Student: The target is the phosphatidylglycerol/phosphatidylinositol transfer protein of Conidiobolus coronatus: MQLLAFLPLIATALAQSCSPVFQDKVFNCGTPSDLLQVSSVNLAPETPKRGDTIVLTVNGQLSADITAGSVIYSAEYKGQVVKQVTKDLCESGKCPFKAGPNTLTKEFAIPAAIPAGDYVINIITKTADGAAISHLRGNVNLQ
The starting minibinder is: DIDALEEALRAAYLYYRRRGDRENARVWARILRRFRRMRRRGELTRRALERFRAPYEIFLYLKDDQ

Tutor: All structures and binding changes here come from computer predictions, not from the lab.

Student: Is the binder worse after N24E and K63E?

Tutor: Yes, it is predicted to bind far worse. N24, in the binder's second helix, lay against target K83 and hydrogen-bonded to Q84's backbone, while K63 only grazed K83. The new design has no reliable placement, and neither swap can be singled out. The start remains the running best.

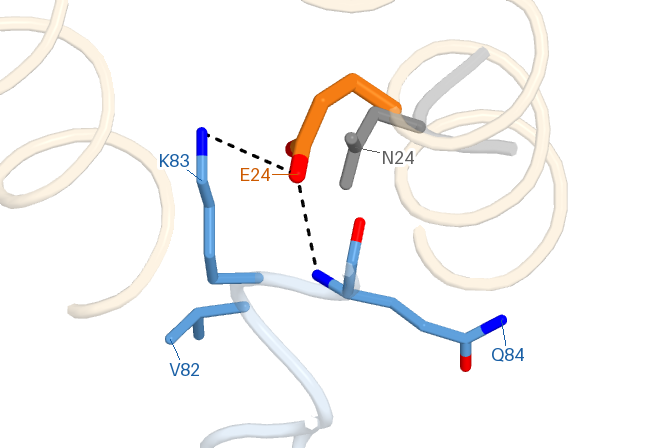
N24E near target V82, K83 and Q84, with the old side chain gray, the new one orange and target residues blue. The close-ups each come from a single predicted structure, whose polar contacts are dashed; only those that persist from model to model count as bonds in the text.

Student: Should R51Q with K63Y keep, gain or lose binding?

Tutor: It is expected to lose a great deal. Both sit in the binder's third helix, where R51 had a backbone hydrogen bond with target Q80. Again the docking is uncertain, so contacts cannot explain the loss.

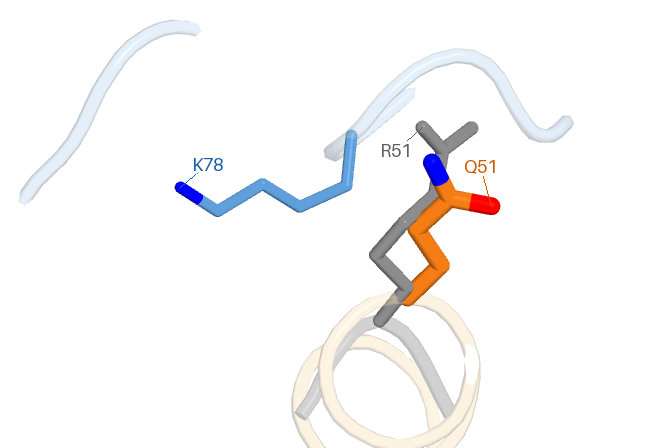
R51Q beside target K78.

Student: How does I58Y alter the interaction?

Tutor: It is sharply diminished in the prediction. I58 nestled against target Y77, P115 and Y119. Tyrosine also reaches V82, K83 and I114, but binder L62 and D65 lose their backbone hydrogen bonds with K83. The larger ring probably crowds that lysine.

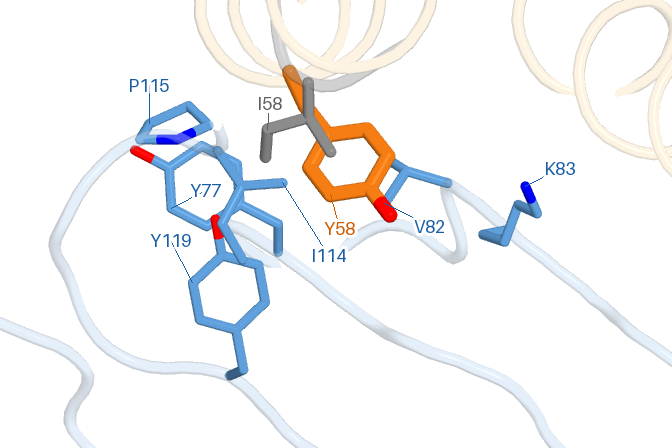
I58Y among target Y77, V82, K83, I114, P115 and Y119.

Student: What is your verdict on L62F?

Tutor: Unfavourable; predicted binding falls steeply. Phenylalanine keeps leucine's contact with target I114 and leans on K83, but the backbone hydrogen bonds from binder positions 62 and 65 to that lysine vanish. An aromatic ring may fit poorly here.

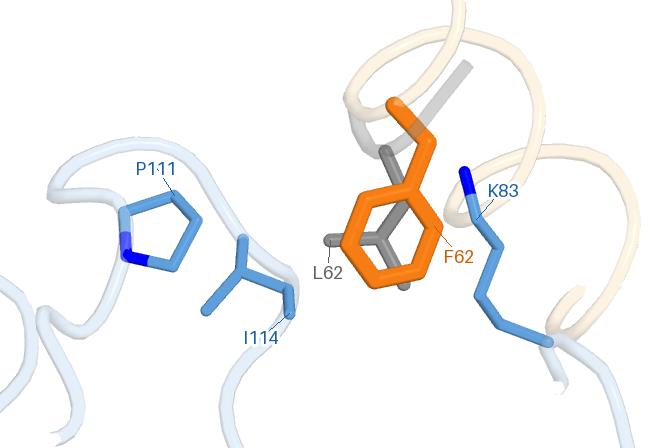
L62F with target K83, P111 and I114.

Student: E23P with I31L: gain, loss or wash?

Tutor: A large predicted loss. Binder E23 hydrogen-bonded to target Q84 and T86, whereas proline merely brushes Q84. L31 settles against target Q80, but binder W28 loses its bond to V82's backbone. Losing glutamate's polar grip is a plausible cause, though the swaps aren't separated.

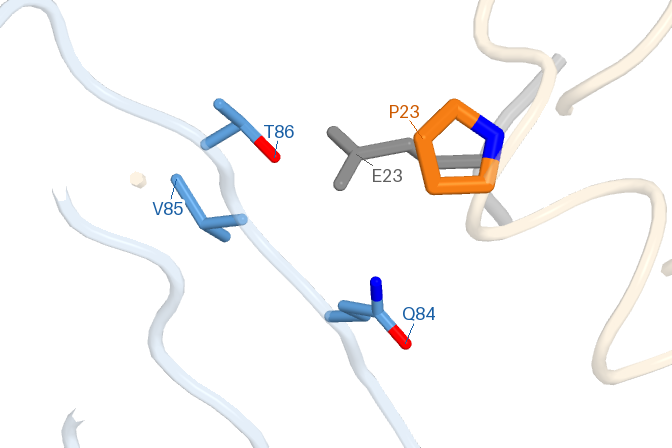
E23P facing target Q84, V85 and T86.

Student: Where does L62Y with Q66Y stand against the running best?

Tutor: Far behind, as modelled. Y62 retains its links to target K83 and I114 and adds P111, while Y66, in the binder's tail, gains a backbone hydrogen bond with target K87. Binder Y61 slips off I114, but the contacts hardly explain so large a drop.

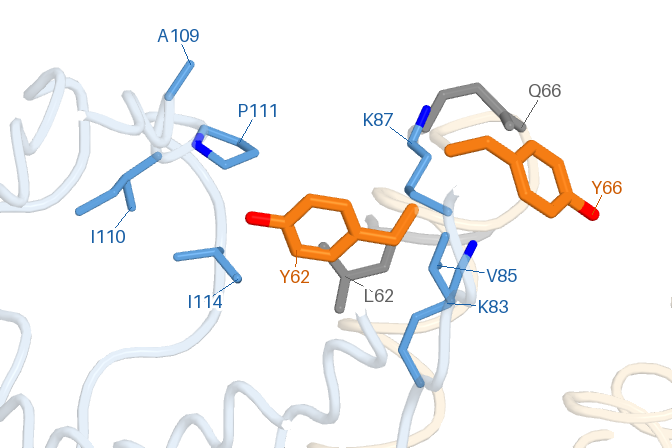
L62Y and Q66Y near target K83, K87, P111 and I114.

Student: Does V27Y make a worse binder?

Tutor: Yes, much worse by prediction. Binder V27 rested on V81 and V82 of a target strand. With tyrosine no trustworthy complex emerges, perhaps because the ring is too big for that space.

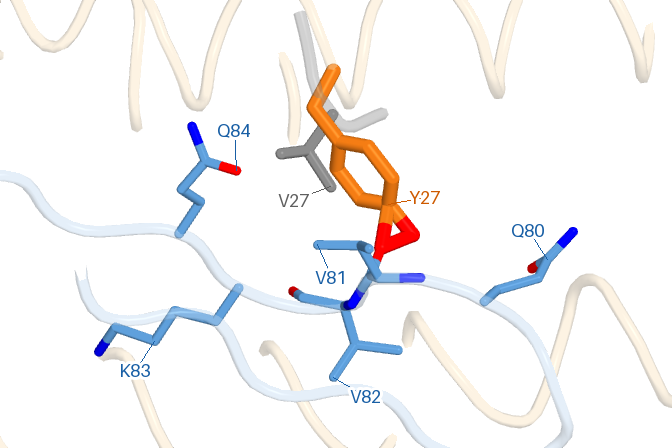
V27Y along target Q80 to Q84.

Student: Is Y16F likely to keep, gain or lose binding?

Tutor: Likely to lose it. Both rings, on the binder's first helix, only skim target K83. Removing the hydroxyl takes away a possible partner for the lysine, but the contacts show no clear cause.

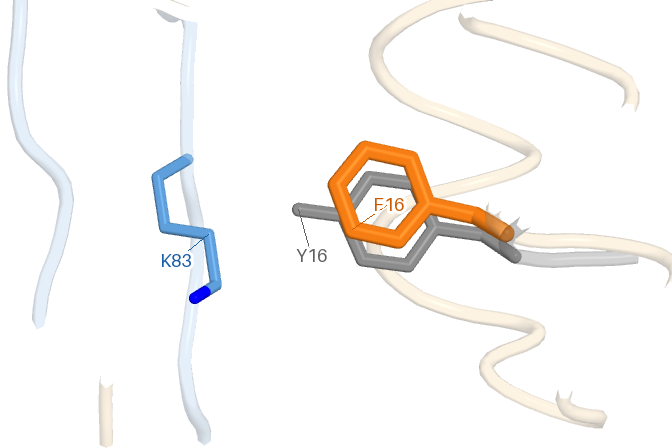
Y16F next to target K83.

Student: What does N24L do to the interaction?

Tutor: It is predicted to weaken it greatly, leaving no dependable placement. Leucine resembles asparagine in size but lacks the amide, so the hydrogen bond to target Q84's backbone probably matters.

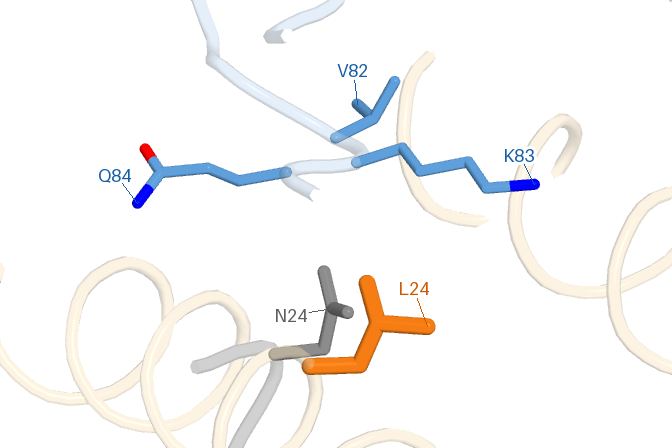
N24L near target V82, K83 and Q84.

Student: And the verdict on V27I?

Tutor: Neutral; computed binding is about flat. Isoleucine keeps target V81 and trades V82 for Q84, while binder E23 loses its hydrogen bond to Q84. A little extra bulk seems tolerable, but the start is still the running best.

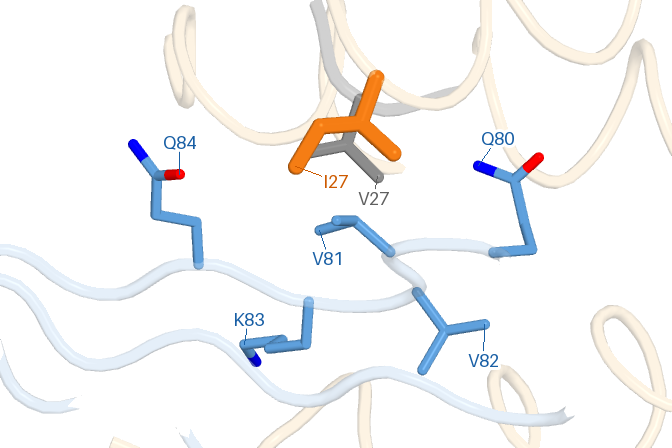
V27I alongside target V81, V82 and Q84.

Student: Quick check on R51D with E57R: gain, loss or wash?

Tutor: A predicted gain. Binder position 51 gives up its backbone hydrogen bond with target Q80, and the aspartate forms a salt bridge with target K78. Position 57 only grazes target P115 before and after. Opposite charges meeting could explain the gain, though neither swap appears alone. Both enter the running best.

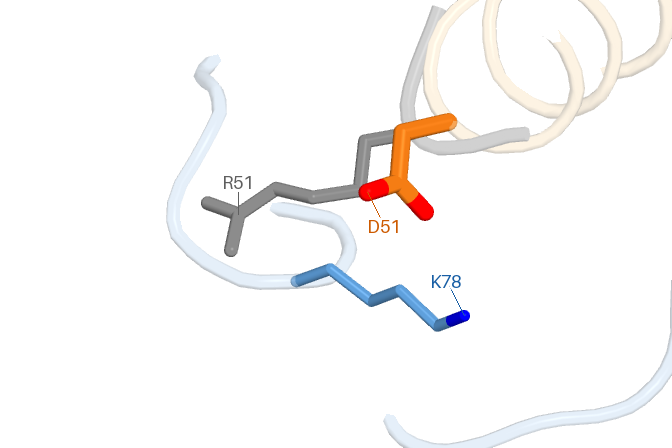
R51D beside target K78.

Student: Where does adding E23L and V27Q leave us?

Tutor: Behind the running best in predicted binding. L23 cannot make glutamate's hydrogen bonds to target Q84 and T86. Q27 stays on target V81 and bonds to Q84, but leaves V82. The new polar link apparently doesn't repay those losses, and the pair is dropped.

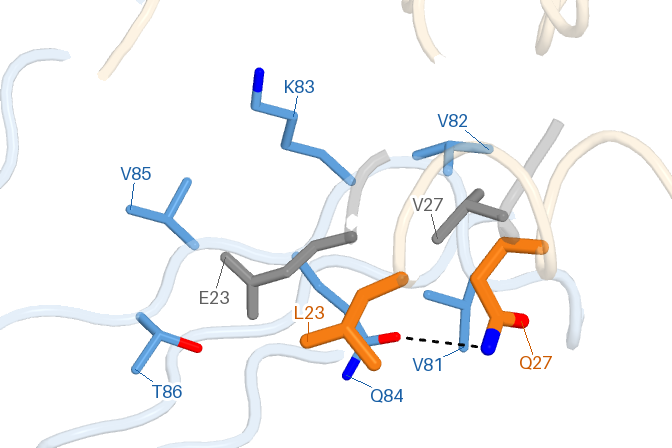
V27Q and E23L along target V81 to T86.

Student: Is the binder worse after Y61A?

Tutor: No, it is predicted to bind better. Y61, in the third helix, lay on the target loop at A113, I114 and P115. Alanine keeps the first two. A small side chain may let the helix sit more comfortably, though the contacts don't establish that. Y61A is carried forward.

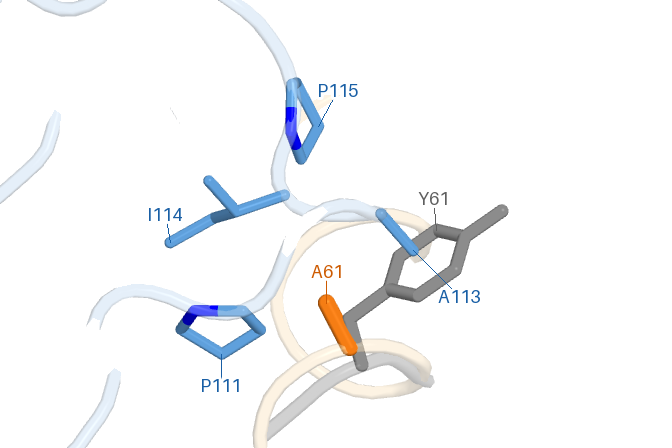
Y61A by target P111, A113, I114 and P115.

Student: On this running best, should N24L keep, gain or lose binding?

Tutor: It is expected to lose heavily again. Leucine still touches target K83, but the bond to Q84's backbone is gone, as are the backbone bonds from binder L62 and D65 to K83. Asparagine seems to help hold this polar cluster together.

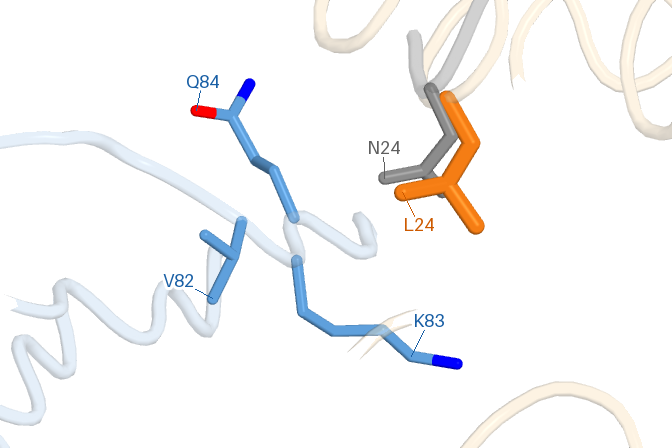
N24L with target V82, K83 and Q84.

Student: How does P55M change the interaction?

Tutor: It is enhanced in the prediction. Proline touched target Y77 and V82; methionine lies against Q80 and V82. Binder Y16 also gains a hydrogen bond to target K83, and binder I31 reaches V82. Methionine's flexible, greasy chain may fill this space better, and it suits a helix more than proline does. It joins the running best.

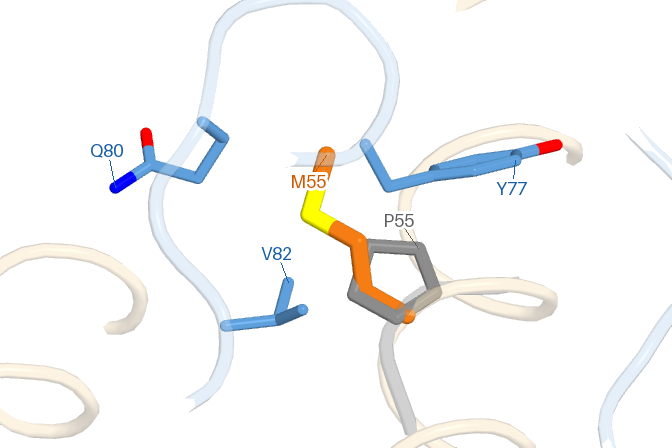
P55M among target Y77, Q80 and V82.

Student: What verdict does N24T get?

Tutor: Unfavourable; predicted binding goes down. Threonine preserves the contact with target K83 and the bond to Q84's backbone, yet binder Y16 and L62 lose their hydrogen bonds with K83, and L62 leaves target I114. Asparagine's shape therefore seems to matter along with its polarity, and N24 stays.

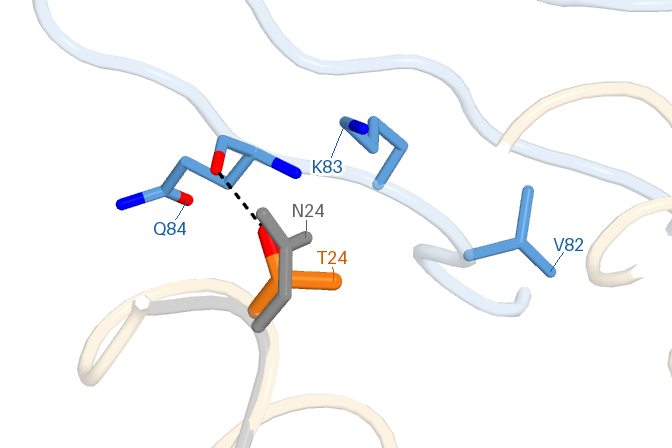
N24T near target V82, K83 and Q84.

Student: Which design is best overall?

Tutor: The one carrying R51D, P55M, E57R and Y61A, predicted to bind far better than the start, with a confidently modelled interface: DIDALEEALRAAYLYYRRRGDRENARVWARILRRFRRMRRRGELTRRALEDFRAMYRIFLALKDDQ

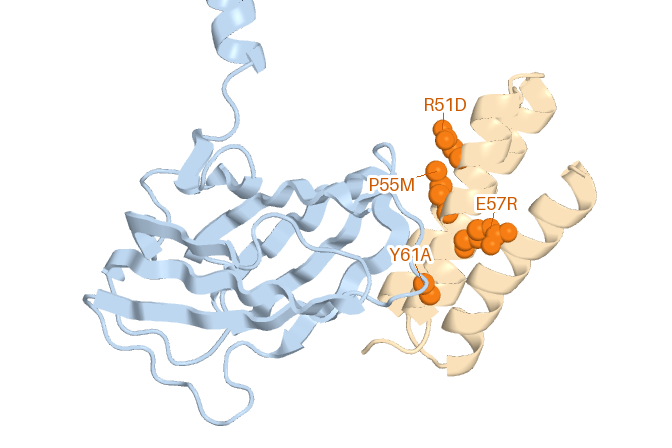
The final complex, with the target pale blue, the binder pale orange and the changed side chains as orange spheres.

Student: So what does this target want from a binder?

Tutor: The predictions favor polar partners along the target strand from Q80 to T86. That means glutamate at binder position 23 for Q84 and T86, asparagine at 24 for Q84's backbone, and tyrosine at 16 for K83, which also bonds to the binder's backbone at 62 and 65.

Beside these, they favor nonaromatic hydrophobic side chains: valine or isoleucine at 27 against target V81, methionine at 55 on V82, isoleucine at 58 against Y77, P115 and Y119, and alanine at 61 and leucine at 62 on the I114 loop. Aspartate at 51, near target K78, is favored together with arginine at 57. Avoid aromatic rings at 27, 58 and 62, and avoid disturbing the hydrogen bonds around target K83 and Q84.